Antibody Fv designs against methylated-DNA--protein-cysteine methyltransferase

The target is methylated-DNA--protein-cysteine methyltransferase from an Ignavibacteria bacterium.

Target sequence: MIVNSLTHFVRTIHTPIGVLRIACTEQHIVSLDWNVVSPDEGASHHPLLLQAEHQLLEYIDGTRWAFDLPLEPKGTEFQKKVWTELVNIPAGETRTYTDIAVKVGGREKTRAVGTAIGQNPILIFIPCHRVIGRDGKLTGYAGGLHHKRWLLQHEDPMFH

Starting Fv, numbered sequentially along each chain: VH: QVQLVQSGAEVKKPGASVKVSCKASGYTITREYIHWVRQAPGQRLEWMGDINLDSGYIGYNQKFKGRVTITRDTSASTAYMELSSLRSEDTAVYYCARWDGLKSISWGQGTLVTVSS VL: DIVMTQSPLSLPVTPGEPASISCRSRQSLNDEDYYYLFAWYLQKPGQSPQLLIYKTSERASGVPDRFSGSGSGTDFTLKISRVEAEDVGVYYCFQVLGNIRTFGGGTKLEIK

Predicted complex (target, then binder):
Amino acid sequence: MIVNSLTHFVRTIHTPIGVLRIACTEQHIVSLDWNVVSPDEGASHHPLLLQAEHQLLEYIDGTRWAFDLPLEPKGTEFQKKVWTELVNIPAGETRTYTDIAVKVGGREKTRAVGTAIGQNPILIFIPCHRVIGRDGKLTGYAGGLHHKRWLLQHEDPMFH
Amino acid sequence: QVQLVQSGAEVKKPGASVKVSCKASGYTITREYIHWVRQAPGQRLEWMGDINLDSGYIGYNQKFKGRVTITRDTSASTAYMELSSLRSEDTAVYYCARWDGLKSISWGQGTLVTVSS
Amino acid sequence: DIVMTQSPLSLPVTPGEPASISCRSRQSLNDEDYYYLFAWYLQKPGQSPQLLIYKTSERASGVPDRFSGSGSGTDFTLKISRVEAEDVGVYYCFQVLGNIRTFGGGTKLEIK
């Protein structure tokens, strides 16, 4: 048996919201972000990446609002607990950082939750952009605040 | 094609409550949000709140929190808006609305609620 | 407490002429730290409101290209390049700032 736990397949996706980089193992999506070093650095045709690209483009077009993809973000047990709660937030809804903290360990964990949210490796598919401050403040986003605003506007049920 | 059909006009006395229904019919889409908006005579439109028909998640305008209750019946594809402790200034046409999936918003026909002594 | 101011309140227009309606928000809507949206609605006489423009400048389905929206910061404008008789009604701006949704006071467009 050959164990290749570090094998990643990488693809660059050209979209109306910029060029994204996606990676998977043989079985799971592990990253999605705008951290593209070269426009065509990843050209894999792995079936999972093509499936993810298809679903992402449907989401951007407004014909899909939930993803059906196997995700496996790498992180601590606390980070994974936070990211699991984020996946449950439907498009068009938002939560506060304190809302998430209560679900994962109590209000005193709000700062730690904010840090875990900012370290989400699979943007959009793990919808960290749906967590905002109580007063509507965006606060931060690993993909940049202009992308966070776009995603929230795109998902707003009064304006799709 | 999505249609929103609202319950009929009502006349109420101050201090009473009113419950307006909004039934959605037509194509089933994901993200079934129903918004409630009112318009008093000669006044601007006011957003009151919304509900996701699938999850039951509710957003309220703080102006109405404590007097408005938004609910749903998932089996009937129906949202309800109940406004309590009615005052004469609550006389308005009450609309429901939803995104229709085609880059536009579908509105119900409106429900006139008249509050008079 | 006035969140947005529309002007003019009444706008009589000769058919075929342009029209411009402005909306001024008390707070800037381009602050990068906040979630915001801006839209325009039309309510024709005796009808429910209809969406005209969303995301500041995007036309809703079925809206003629003679309608355009623009603006940033505190100032937003709806323009009609050539007014037609079917354009009569009350125009409302609409903003979302964070989780607060507010309509403007309205501009009544009339044919003179």

All structures and binding outcomes here are computed predictions, and none has been checked by experiment.

1. The first design changes Y to G at light-chain position 35, in CDR-L1, and predicted affinity falls far below that of the starting Fv, which remains the running best. The tyrosine lies against target L138, L152 and Q153, hydrogen-bonds to target D156, and pairs its backbone with that of target G136. The glycine variant cannot be placed reliably on the target. Removing the ring and hydroxyl probably costs both packing and polar contact, and may also loosen the loop.

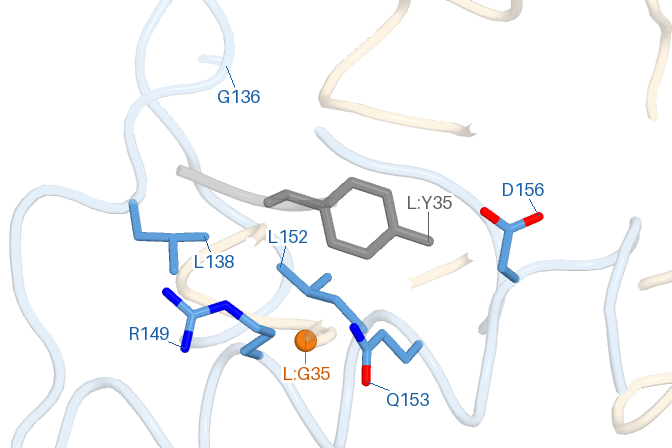
Y to G at light-chain position 35, overlaid on the earlier pose, with the old side chain in gray, the new residue in orange and target residues, including L138, L152, Q153 and D156, in blue. Each close-up shows one of several predicted models, with close polar atoms joined by dashes; the text goes by what most predictions agree on, which may be fewer bonds.

2. With R to E at heavy-chain position 31, in CDR-H1, predicted affinity falls sharply. The arginine rests against target W65, A91, E155 and H160 and hydrogen-bonds to the backbones of A91 and E155. No dependable binding geometry emerges for glutamate, which likely suits the site poorly because it cannot donate those bonds and brings negative charge near target E155.

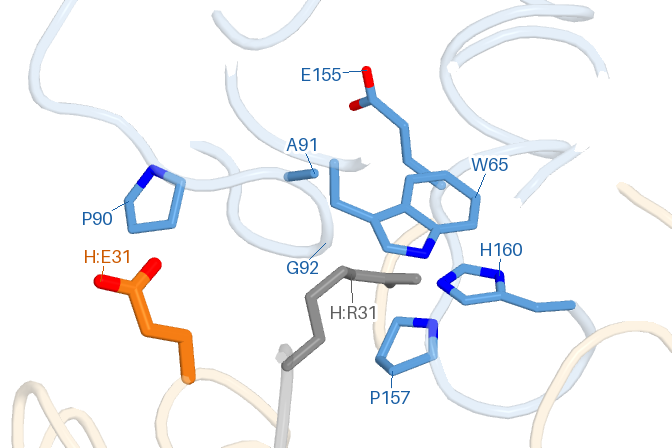
R to E at heavy-chain position 31, overlaid on the earlier pose beside target W65, A91, E155 and H160.

3. The edit is Y to I at light-chain position 54, in the framework, and predicted affinity falls. The tyrosine contacts target F159, whereas the placement of the isoleucine variant is uncertain. A shorter, branched side chain may be a poor substitute for one aromatic ring meeting another.

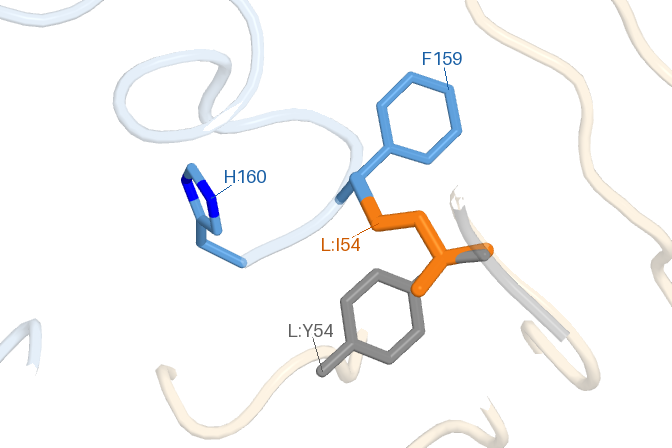
Y to I at light-chain position 54, with target F159 and H160.

4. Changing W to Q at heavy-chain position 99, in CDR-H3, makes predicted affinity rise, and this design becomes the running best. Tryptophan touches target M158, F159 and H160, while glutamine keeps only H160. Elsewhere, heavy-chain Y33 gains contact with target G92, and heavy-chain L102 with target G62. A slimmer, polar side chain may let the neighboring loops settle more favorably around the target's C-terminal tail.

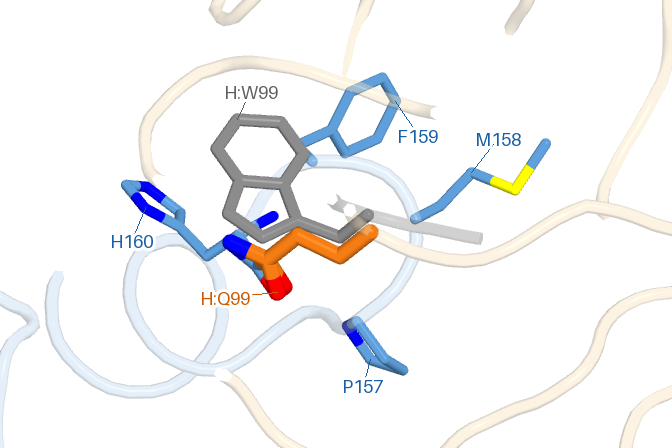
W to Q at heavy-chain position 99, with target P157, M158, F159 and H160.

5. This design changes F to L at light-chain position 94, in CDR-L3. Predicted affinity falls relative to the new running best. Phenylalanine sits against target M158 and F159, but leucine only grazes M158. Hydrophobic character without the ring's reach appears insufficient, and a new hydrogen bond from heavy-chain R31 to the backbone of target D156 does not make up the difference.

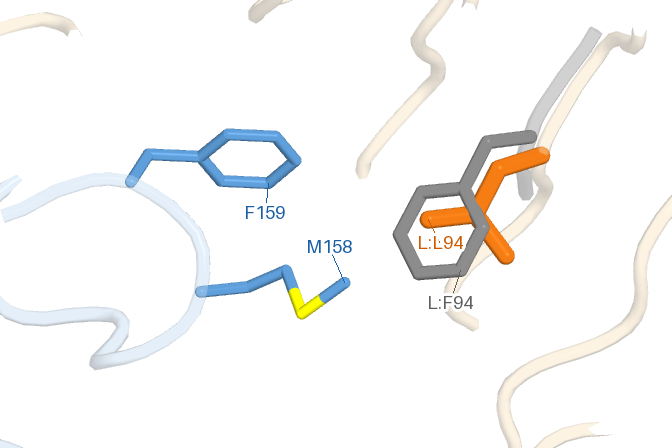
F to L at light-chain position 94, with target M158 and F159.

6. After R to N at light-chain position 101, in CDR-L3, predicted affinity falls steeply. The arginine forms a salt bridge with target D156. The variant yields no trustworthy model of the complex, but asparagine is short and neutral, so loss of the charge pair is the likely cause.

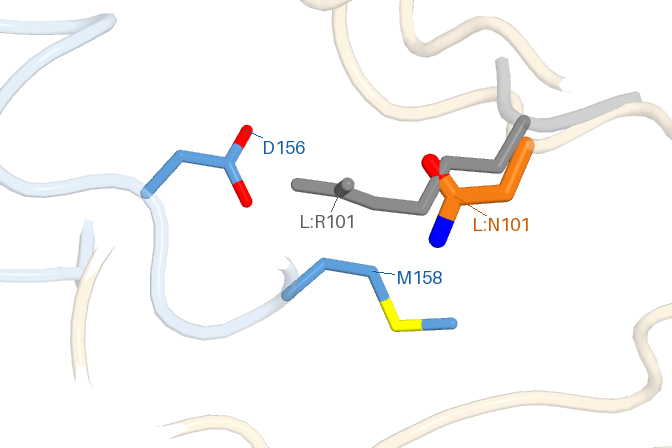
R to N at light-chain position 101, overlaid on the earlier pose beside target D156 and M158.

7. The edit R to S at heavy-chain position 31 brings a large fall in predicted affinity. Arginine's packing against target W65, A91 and E155 disappears along with its bonds to the target backbone, and serine makes no lasting contact in their place. Heavy-chain Y57 also loses its bond to the backbone of target T94, and heavy-chain L102 leaves target G62. Since a neutral residue fares badly too, charge repulsion is probably not the whole explanation for design 2.

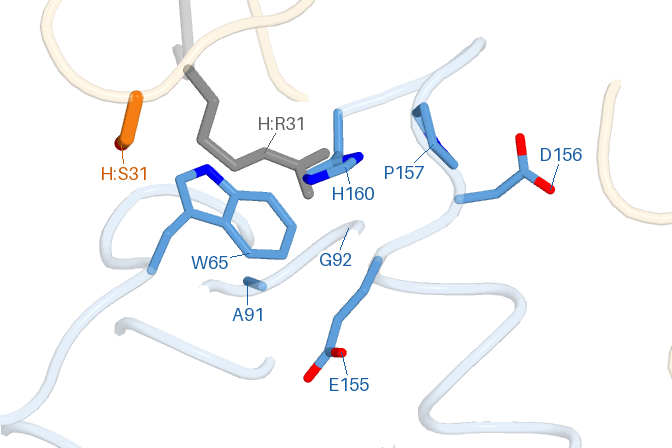
R to S at heavy-chain position 31, with target W65, A91 and E155.

8. Two CDR-H1 edits come together, R to W at heavy-chain position 31 and H to L at heavy-chain position 35, and predicted affinity falls greatly. In the running best, the arginine bonds to the target backbone and the histidine lies against target P157 and M158. The variant's binding mode is unresolved, and the effects cannot be separated, although the earlier replacements suggest that losing the arginine could be enough.

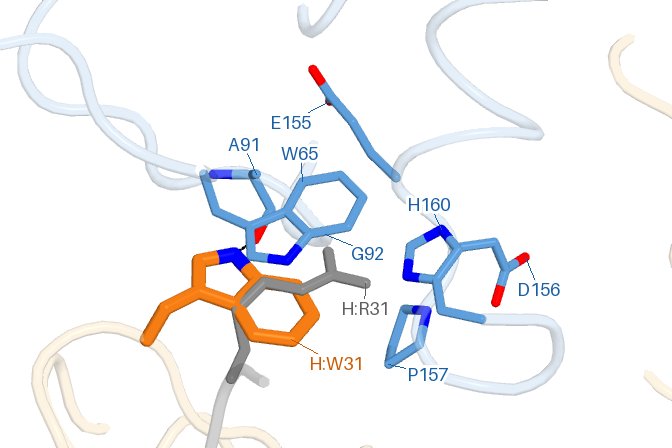
R to W at heavy-chain position 31, with target W65, A91, E155 and P157.

9. With Q to F at heavy-chain position 99, predicted affinity falls far below the running best. Glutamine contacts target H160, while the phenylalanine variant has no reliable placement. Both aromatic residues tried here do worse than glutamine, suggesting a preference for a flexible, polar side chain. The contacts do not explain why phenylalanine costs more than the larger tryptophan.

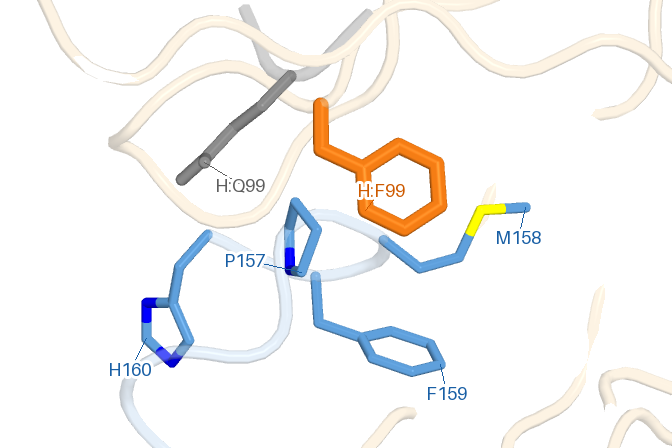
Q to F at heavy-chain position 99, overlaid on the earlier pose beside target M158, F159 and H160.

10. This design combines R to E at heavy-chain position 31 with S to T at heavy-chain position 55, in CDR-H2. Predicted affinity falls sharply. Glutamate only brushes target W65 and A91 and lacks arginine's bonds to the backbone, and heavy-chain L102 loses contact with target G62. Threonine preserves serine's hydrogen bond to target E93. The glutamate, already damaging alone in design 2, is the likelier cause.

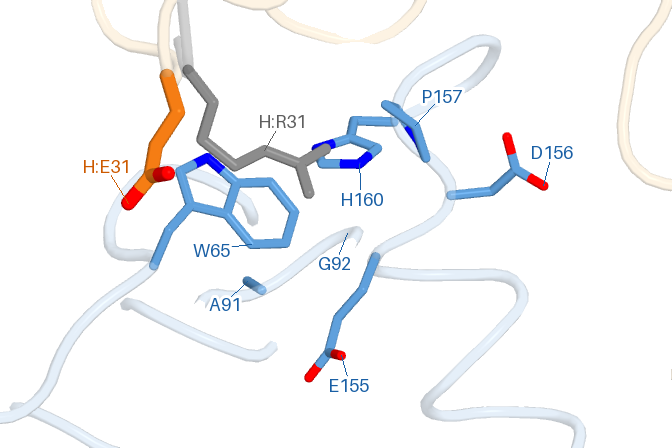
R to E at heavy-chain position 31, with target W65, A91 and E155.

11. The edits are Y to F at heavy-chain position 33, in CDR-H1, and L to P at heavy-chain position 102, in CDR-H3. Predicted affinity rises greatly, and both are carried into the running best. Phenylalanine keeps the ring's contacts with target G92, E93 and P157 but gives up tyrosine's hydrogen bonds to the backbones of A91 and E93. Proline trades leucine's contact with target G62 for a faint one with target H160, and light-chain D31 loses its backbone bond to target R149. These losses do not explain the gain. Phenylalanine may avoid the cost of burying a hydroxyl, or proline may stiffen its loop, but neither edit is tested alone.

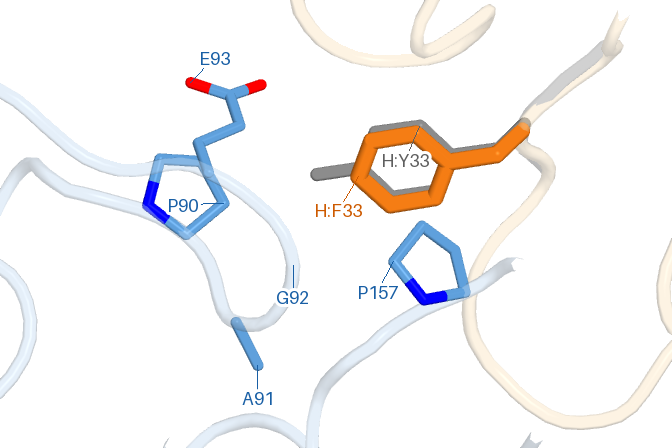
Y to F at heavy-chain position 33, with target A91, G92, E93 and P157.

12. When K to I at light-chain position 55, in CDR-L2, accompanies R to N at light-chain position 101, predicted affinity falls steeply. The lysine lies against target Q153 and the arginine pairs with target D156, but the variant's contacts cannot be assigned with confidence. Given design 6, loss of the salt bridge could account for the result, leaving the effect of isoleucine unknown.

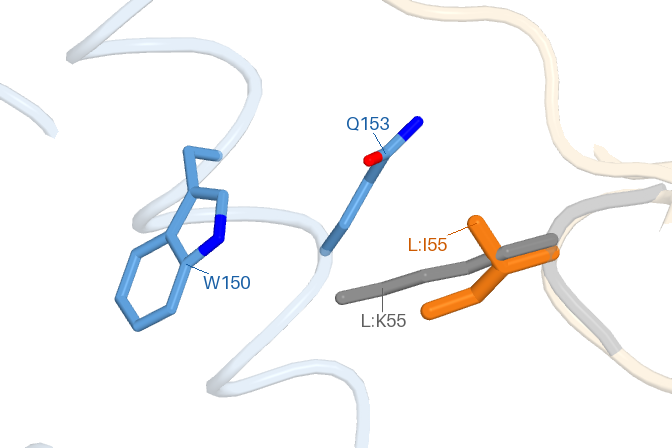
K to I at light-chain position 55, overlaid on the earlier pose beside target W150 and Q153.

13. Changing I to T at heavy-chain position 58, in CDR-H2, leaves predicted affinity essentially unchanged, and the edit is not kept. Neither residue engages the target consistently, which probably explains the tolerance. Light-chain Y34 loses contact with target G136 at no evident cost.

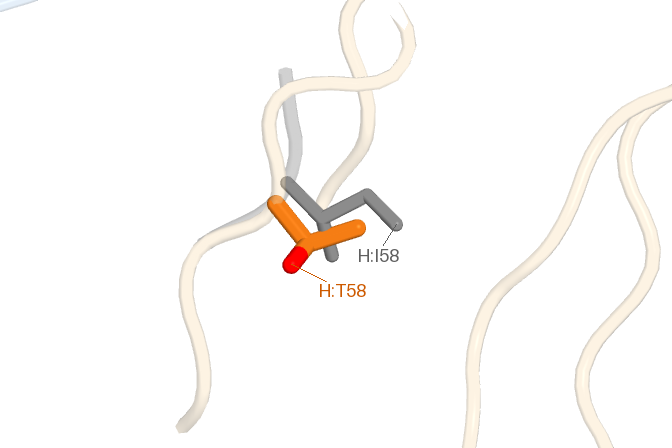
I to T at heavy-chain position 58, with no target residue near enough to be drawn.

14. With S to G at heavy-chain position 55, predicted affinity falls. Serine hydrogen-bonds to target E93, whereas glycine makes no persistent contact. The missing hydroxyl is the simplest explanation, though added loop flexibility may contribute.

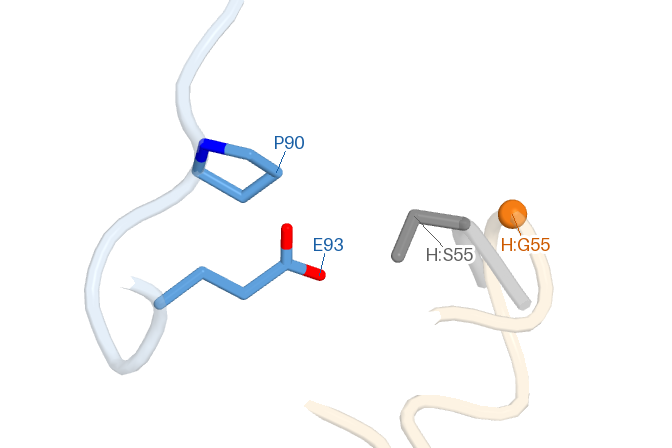
S to G at heavy-chain position 55, with target P90 and E93.

The best design overall is design 11, with a confidently modelled interface and predicted affinity far above the start. It carries three heavy-chain edits: Y to F at position 33, W to Q at position 99 and L to P at position 102.

Final sequence: VH: QVQLVQSGAEVKKPGASVKVSCKASGYTITREFIHWVRQAPGQRLEWMGDINLDSGYIGYNQKFKGRVTITRDTSASTAYMELSSLRSEDTAVYYCARQDGPKSISWGQGTLVTVSS VL: DIVMTQSPLSLPVTPGEPASISCRSRQSLNDEDYYYLFAWYLQKPGQSPQLLIYKTSERASGVPDRFSGSGSGTDFTLKISRVEAEDVGVYYCFQVLGNIRTFGGGTKLEIK

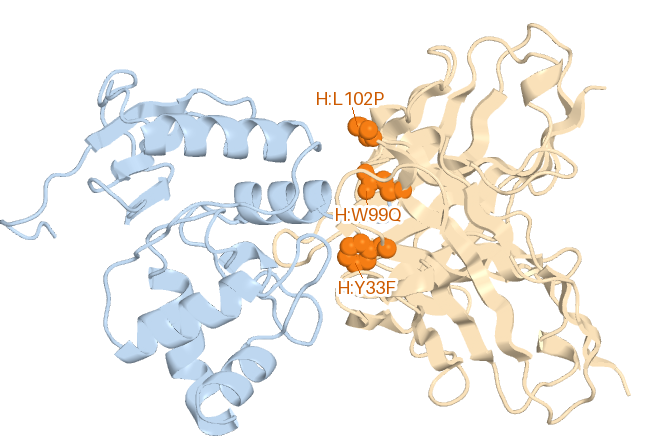
The final complex, with the target in pale blue, the binder in pale orange and the side chains that differ from the start as orange spheres.

The predictions favor a binder that surrounds the target's C-terminal tail, D156 to H160, while holding the loop around target E93 and the helix around target Q153. The main polar anchors appear to be arginine at heavy-chain position 31, reaching the target backbone, and arginine at light-chain position 101, pairing with target D156. A hydroxyl at heavy-chain position 55 adds a bond to target E93. Aromatic rings are favored at light-chain positions 54 and 94, around target F159, as is tyrosine at light-chain position 35, against the helix.

At heavy-chain position 99, beside target H160, the predictions favor glutamine over either aromatic residue tried. Heavy-chain F33 and P102 are supported only as a pair. The edits to avoid are those that replace either anchoring arginine, remove the rings at light-chain positions 35, 54 or 94, or strip the hydroxyl from heavy-chain position 55.